Biochemist: The target is a DUF1127 domain-containing protein from Roseobacteraceae: MAQALNATTQTLGFADRFAEFRKNLADRWARYRVYQETLAELSHLDDRDLLDLGMSRSQIRQVALEAAYGN

The starting binder is a nanobody: QVQLVESGGGLVRPGGSLRLSCAASGSDPIALVMGWYRQAPGKQRELVARINVLGTPDYADSVKGRFTISRDNAKNAVYLQMNSLKPEDTAVYYCNAIDLRYGRNEYWGQGTQVTVSS

This is the structural model for those sequences.
């Protein structure tokens, strides 16, 4: 019983840590893609379109960062 | 897809206050712009207030000084504090959100009635 419990504990602990690592890495990549996509879309808008969205061209990088990382 | 749920509408006397709330659900991305539009019977829908993801607000002239928009990016929610309400503010208020994740997408809530009457 103790040997099986120890082996089970080590296996579950490693698998849990690896799954959490993979999830964290995937979350980071997803946020980076949101940043890049948002920045690209805002960069292609003219100043009138940006003003219609309630922002200026000087804000677009900060807007993209907040959209990707602000939550 | 994103669903916008408004709350906080109702009936108040002139000079009263209401606070509207709107939360976006079904999406992880933070809306780049959120805001409130209103439509009175027989009139076109008009902007009341909007706020970008950085917290920069923009108000219609008719509500400046009386209404305050704010947002909580963690909850993907927007709020409208309406003070010094007038009968002219009577309308259906709609929550609006704009998102650029898959091209430009604009979302609307179902609306909440605000009635200002003696």
């Amino acid at each position: 019983m103790a040997q099986a419990l120890n082996a089970t504990t080590q296996t579950l602990g490693f698998a849990d840590r690896f799954a959490e690592f993979r999830k964290n890495l995937a979350d980071r990549w997803a946020r980076y893609r949101v940043y890049q996509e948002t920045l690209a879309e805002l960069s292609h808008l003219d100043d009138r379109d940006l003003l219609d969205l309630g922002m200026s061209r000087s804000q677009i990088r900060q807007v993209a960062l907040e959209a990707a990382y602000g939550n | 897809q994103v669903q916008l749920v408004e709350s906080g509408g109702g009936l108040v006397r002139p000079g009263g206050s209401l606070r509207l709330s709107c939360a976006a659900s079904g999406s992880d991305p933070i809306a780049l712009v959120m805001g409130w539009y209103r439509q009175a019977p027989g009139k076109q829908r008009e902007l009341v207030a909007r706020i970008n993801v950085l917290g920069t607000p923009d108000y219609a002239d008719s509500v400046k000084g009386r209404f305050t928009i704010s947002r909580d990016n963690a909850k993907n929610a927007v709020y409208l504090q309406m003070n010094s309400l007038k009968p002219e503010d009577t309308a259906v208020y709609y929550c609006n959100a704009i998102d650029l994740r898959y091209g430009r997408n604009e979302y609307w809530g179902q609306g909440t009635q605000v009635t200002v009457s003696s």

Where do they meet?

Structural biologist: Mostly along the target's helices. Numbering each chain sequentially, without an antibody scheme, the binder's CDR1 touches target T38, G70 and N71. CDR2 covers parts of the target from L51 to E66, and CDR3 rests against target E41, L42 and L53. All the structures and effects on binding are computed estimates, not measurements.

Biochemist: Would swapping the starting design for the I30V variant improve our hit?

Structural biologist: No, it is predicted to be a lateral change, so I30 stays. This CDR1 isoleucine lies against target G70 and N71, while the shorter valine meets target A67. One small contact may compensate for the others.

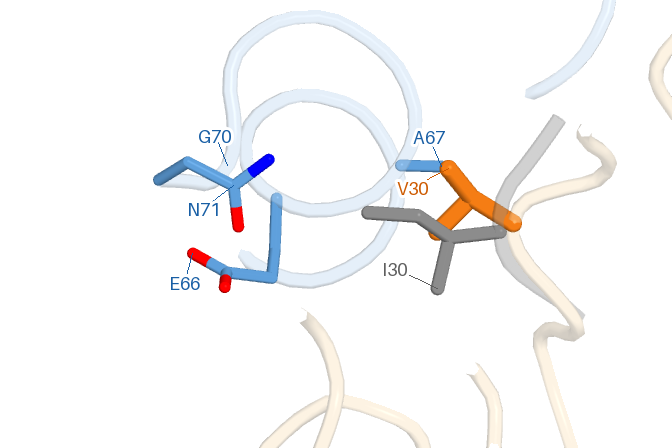
I30V near target E66, A67, G70 and N71, with the old side chain gray, the new one orange and target residues blue. Throughout, dashed lines are the polar contacts of just the one model drawn; a bond that most other predictions lack is treated as absent in the text.

Biochemist: What is the expected effect of V33D+R50N?

Structural biologist: It is expected to diminish binding. In the starting design, CDR1's V33 rests on target L53, and CDR2's R50 hydrogen-bonds to the backbone of target L51 and D52. The variant cannot be placed reliably. A charge beside leucine and the loss of arginine's reach could both hurt.

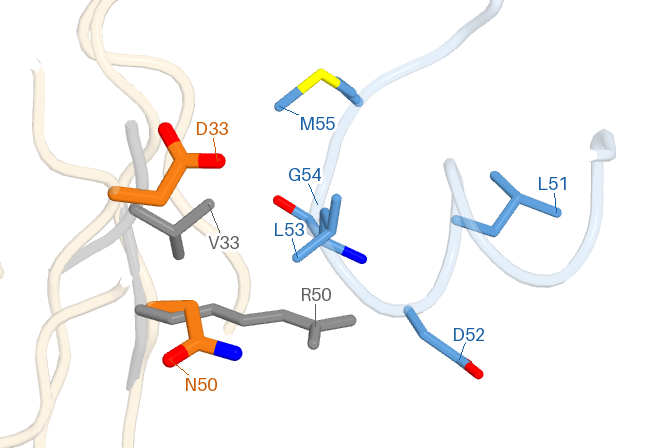
V33D+R50N laid onto the earlier design's pose, near target L51, D52, L53, G54 and M55.

Biochemist: Would N52Q be an affinity-maturing mutation?

Structural biologist: Yes, it is predicted to mature affinity, giving the best design so far. CDR2's N52 hydrogen-bonds to the backbone of target G54. The longer glutamine only grazes target L53, G54, M55 and Q59, and binder T56 loses its hydrogen bond to target Q59. These contacts don't explain the gain.

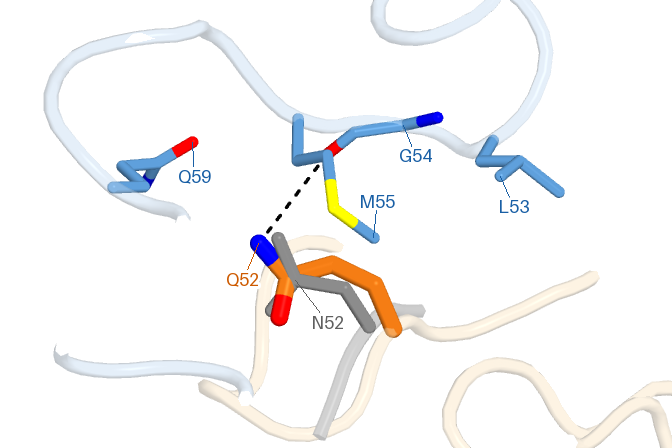
N52Q beside target L53, G54, M55 and Q59.

Biochemist: Say we add R50N+L100D on top of N52Q. Gain, loss or no real change?

Structural biologist: A predicted loss. Binder R50 gives up its bond to the backbone of target D52, and CDR3's L100 its packing against target E41 and L42. Neither replacement finds a lasting partner, and binder I30 slips off target N71. Aspartate may be repelled by target E41, though either mutation could be responsible.

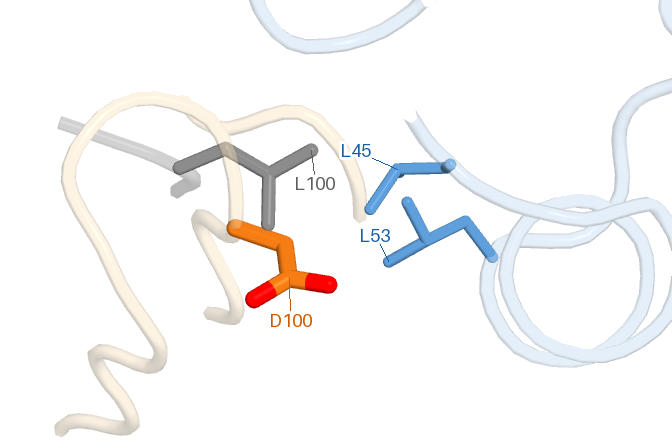
L100D, with the old binder laid onto the new pose, near target L45 and L53.

Biochemist: Is the I30Y+Y102H variant predicted to be the better binder?

Structural biologist: No, it is predicted to be far worse. In the best design so far, binder I30 nestles against target A67, G70 and N71, while CDR3's Y102 brushes target E37. The variant has no dependable pose. Tyrosine may be too bulky at position 30, but its effect can't be separated from the histidine's.

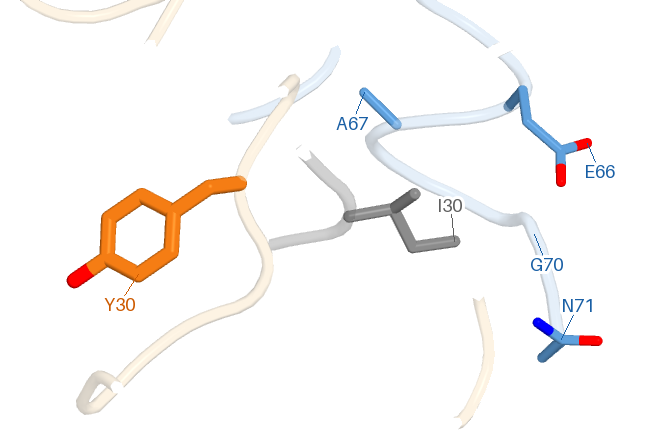
I30Y beside target E66, A67, G70 and N71.

Biochemist: Would switching to I30P improve on the best design so far?

Structural biologist: No, the prediction is a setback. Proline keeps the contact with target A67 but loses target G70 and N71. Valine does the same without a penalty, so the cause may be proline's constrained backbone or its missing amide hydrogen.

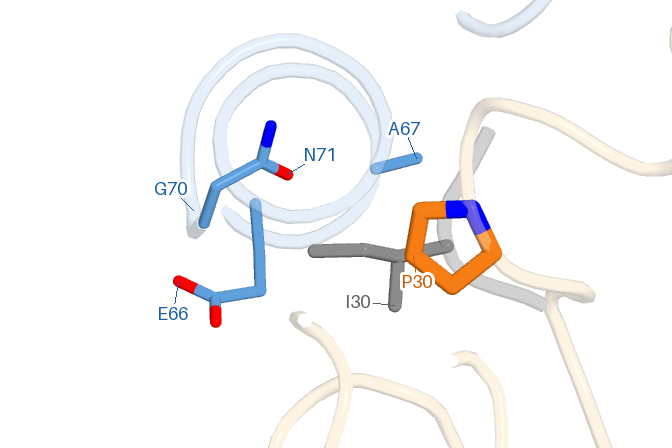
I30P beside target E66, A67, G70 and N71.

Biochemist: What should we expect from I30N+T56S?

Structural biologist: Binding is expected to weaken. Binder N30 makes a backbone-to-backbone hydrogen bond with target A67 but lacks isoleucine's packing. Neither threonine nor serine at CDR2 position 56 holds on to the target, so the lost nonpolar contact is the likelier cause.

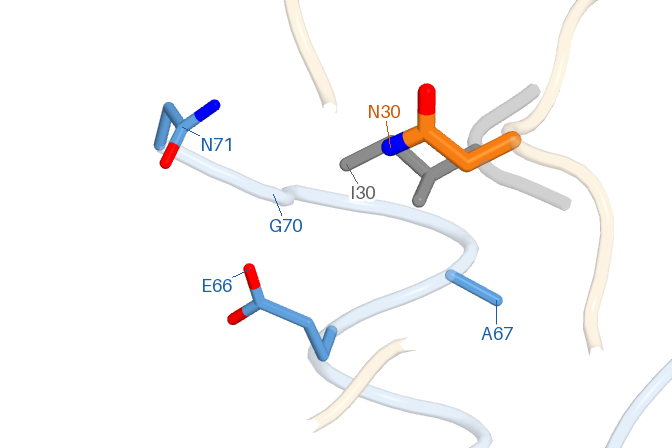
I30N beside target E66, A67, G70 and N71.

Biochemist: Would V53R+L54S count as affinity maturation?

Structural biologist: No, it sharply erodes predicted affinity. In CDR2, V53 and L54 together cover target V63 and E66, with the leucine also reaching target Q62. The variant's placement is uncertain. A long charged side chain and a small polar one probably make a poor cover for a valine and the carbon stems of its neighbors.

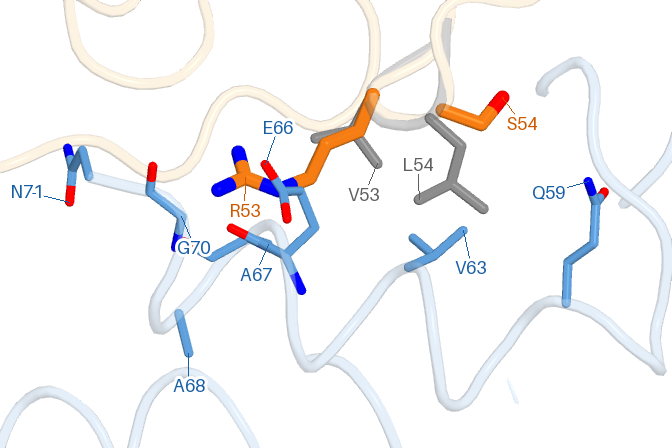
V53R+L54S laid onto the earlier design's pose, near target residues including Q59, V63, E66 and A67.

Biochemist: Suppose the binder carries I30Q+I98Y. Gain, loss or neither?

Structural biologist: A modelled loss. Binder Q30 still lies against target A67 and N71 and hydrogen-bonds to the backbone of target E66, but leaves target G70. In CDR3, Y98 rests on target L53 just as isoleucine does. Shielding polar groups from water may cost more than the new bond repays, though the contacts don't settle it.

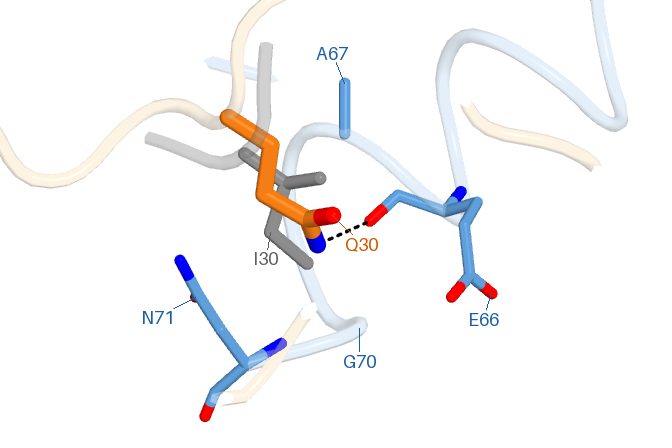
I30Q beside target E66, A67, G70 and N71.

Biochemist: Is G26A+D28G predicted to bind better?

Structural biologist: No, it is predicted to be comparable, and isn't kept. CDR1 position 26 has no stable contact either way. Binder D28 skims target N71, whereas G28 bonds to it through its own backbone, with no apparent net benefit.

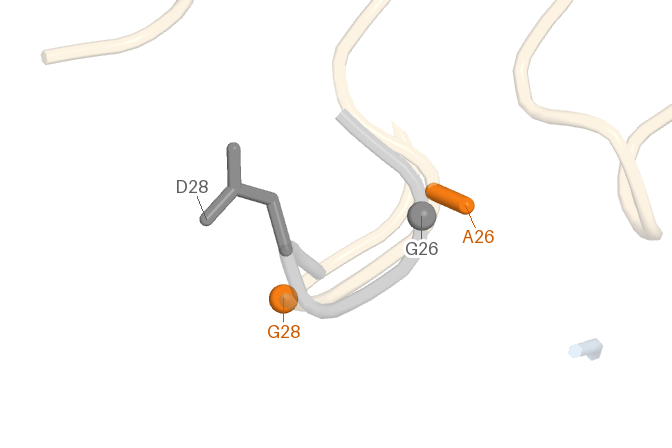
G26A+D28G, with no target residue close enough to be drawn.

Biochemist: Would trading the best design so far for the V53I variant help?

Structural biologist: No, it is a computed sideways move, so V53 stays. Isoleucine keeps target V63 and E66 and also reaches target A67, but binder I30 loses target G70 and N71. The two shifts may cancel.

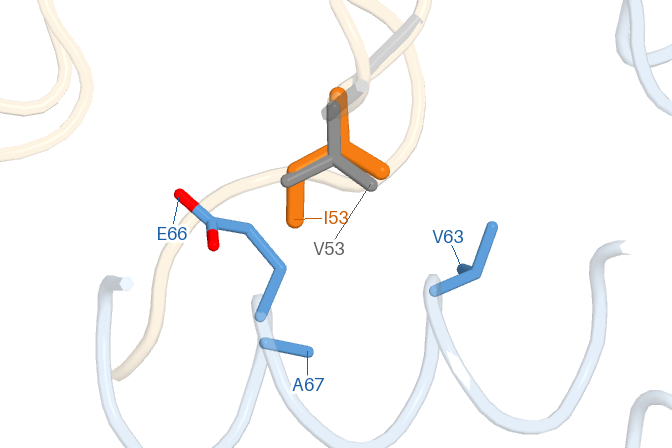
V53I beside target V63, E66 and A67.

Biochemist: How is G26F+L32F expected to affect binding?

Structural biologist: It is expected to diminish binding greatly. Beforehand, CDR1's L32 sits against target T38 and binder G26 has no regular partner. Afterwards, no convincing pose emerges. A rigid ring may not fit where leucine does, though replacing the glycine could also distort the loop.

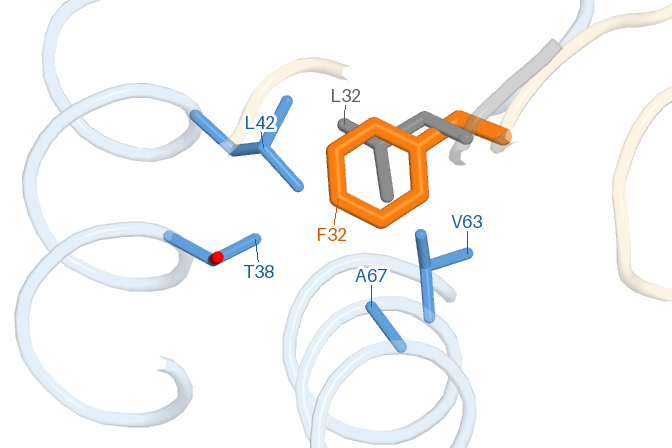
L32F beside target T38, L42, V63 and A67.

Biochemist: Would P29G+Y102G mature affinity?

Structural biologist: Yes, predicted affinity rises substantially, and both mutations join N52Q in the best design so far. CDR1's P29 leans on target V34, while G29 only grazes target V34 and A67. Binder position 102 trades a faint touch on target E37 for one on target E41.

The new contacts come from CDR3 neighbors: R101 settles against target V34, and the backbone of G103 hydrogen-bonds to target E41. The small, flexible glycines may let the loops seat more closely, but neither can be credited alone.

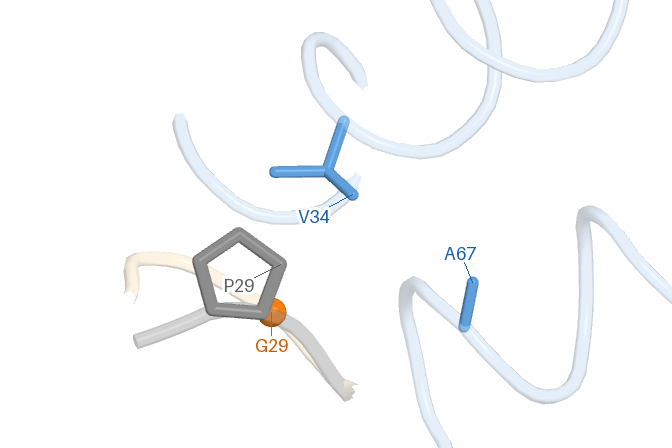
P29G beside target V34 and A67.

Biochemist: Say we put R104L into that design. Gain, loss or no real change?

Structural biologist: A predicted loss. CDR3's R104 hardly reaches target L53, whereas leucine makes a nonpolar contact with target L45. That looks favorable, so the contacts don't account for this outcome.

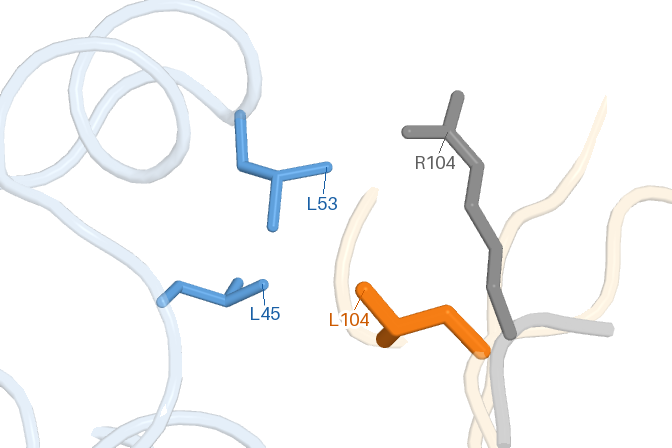
R104L beside target L45 and L53.

Biochemist: Is the L32A+I98V variant predicted to be the stronger binder?

Structural biologist: No, it is predicted to be much weaker. Binder position 32 loses its hold on target T38 and merely brushes target M55 and V63. Binder V98 nearly lets go of target L53, although binder L100 now meets that leucine. Shortening both side chains probably leaves the interface underfilled.

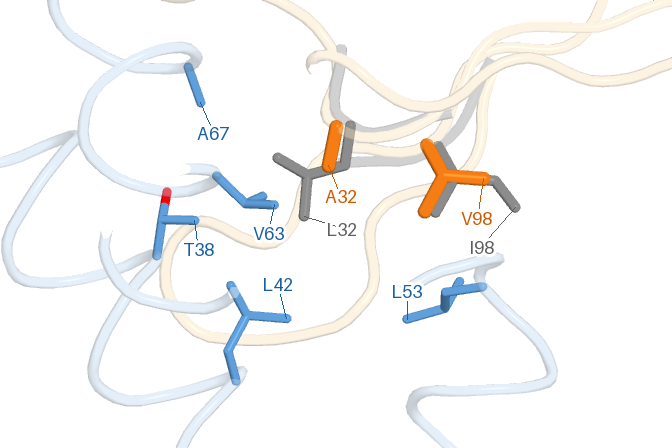
L32A+I98V beside target T38, L42, L53, V63 and A67.

Biochemist: Would moving to D28P+A31P improve our hit?

Structural biologist: Yes, it is a predicted improvement and becomes the best design so far. Binder D28 only skims target V34, whereas P28 rests on target A30. Binder position 31 makes no lasting contact before or after, but binder I30 gains packing against target E66. The prolines may hold CDR1 in a suitable shape, though their separate contributions are unknown.

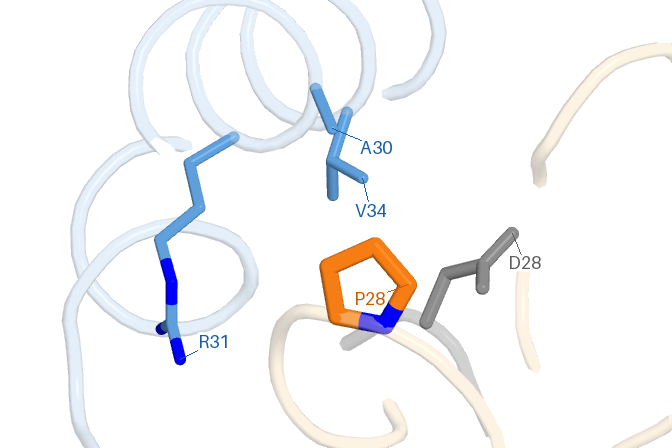
D28P beside target A30, R31 and V34.

Biochemist: What effect is expected from G29I+I30P?

Structural biologist: Binding is expected to fall steeply. Binder G29 lightly touches target R31, A67, A68 and N71, while I29 packs against target V34. But binder I30's packing on target E66, A67, G70 and N71 dwindles to glancing contacts with proline, and its backbone bond to target A67 disappears.

Binder P28 also leaves target A30, and binder Q52 and G103 lose their bonds to target G54 and E41, respectively. That suggests a shift across all three loops. It fits the setback from I30P alone, though losing the glycine may contribute.

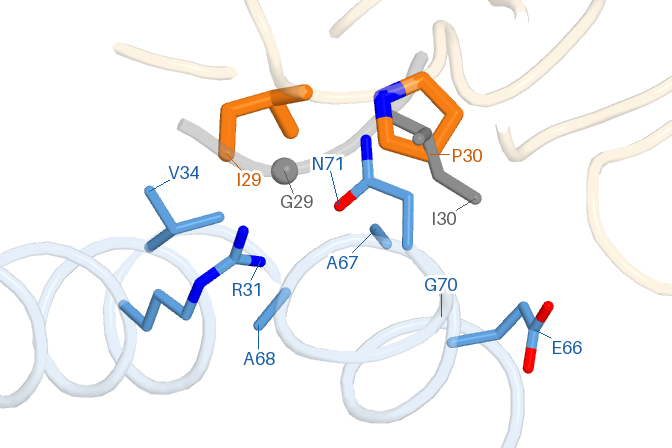
G29I+I30P beside target R31, V34, E66, A67, A68, G70 and N71.

Biochemist: Which design is best overall?

Structural biologist: The one carrying D28P+P29G+A31P+N52Q+Y102G. It is predicted to bind far better than the start, with a confidently modelled interface: QVQLVESGGGLVRPGGSLRLSCAASGSPGIPLVMGWYRQAPGKQRELVARIQVLGTPDYADSVKGRFTISRDNAKNAVYLQMNSLKPEDTAVYYCNAIDLRGGRNEYWGQGTQVTVSS

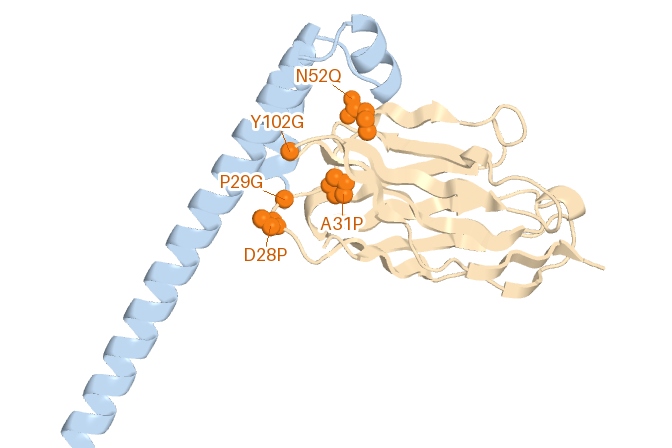
The whole final complex, with the target pale blue, the binder pale orange and side chains that differ from the start as orange spheres.

Biochemist: What does this target want from a binder?

Structural biologist: The predictions favor medium-sized aliphatic side chains: binder I30 against target E66, A67, G70 and N71, binder L32 on target T38, binder V53 and L54 around target V63, and binder L100 on target E41 and L42. Valine at binder position 30 and isoleucine at 53 appear tolerated.

Around those, they favor long polar side chains, with binder R50 and Q52 reaching the backbone of target D52 and G54. Framework N73 bonds to target E66, the backbone of binder G103 bonds to target E41, and binder R101 lies on target V34. Loop shape seems to matter too, with glycines favored as a pair at binder positions 29 and 102, and prolines as a pair at 28 and 31.

They disfavor proline at binder position 30 and leucine at 104. On the weaker evidence of paired mutations, they also argue against shortening binder R50, trimming binder L32 and I98, or replacing the aliphatic contacts with charged, polar or aromatic side chains.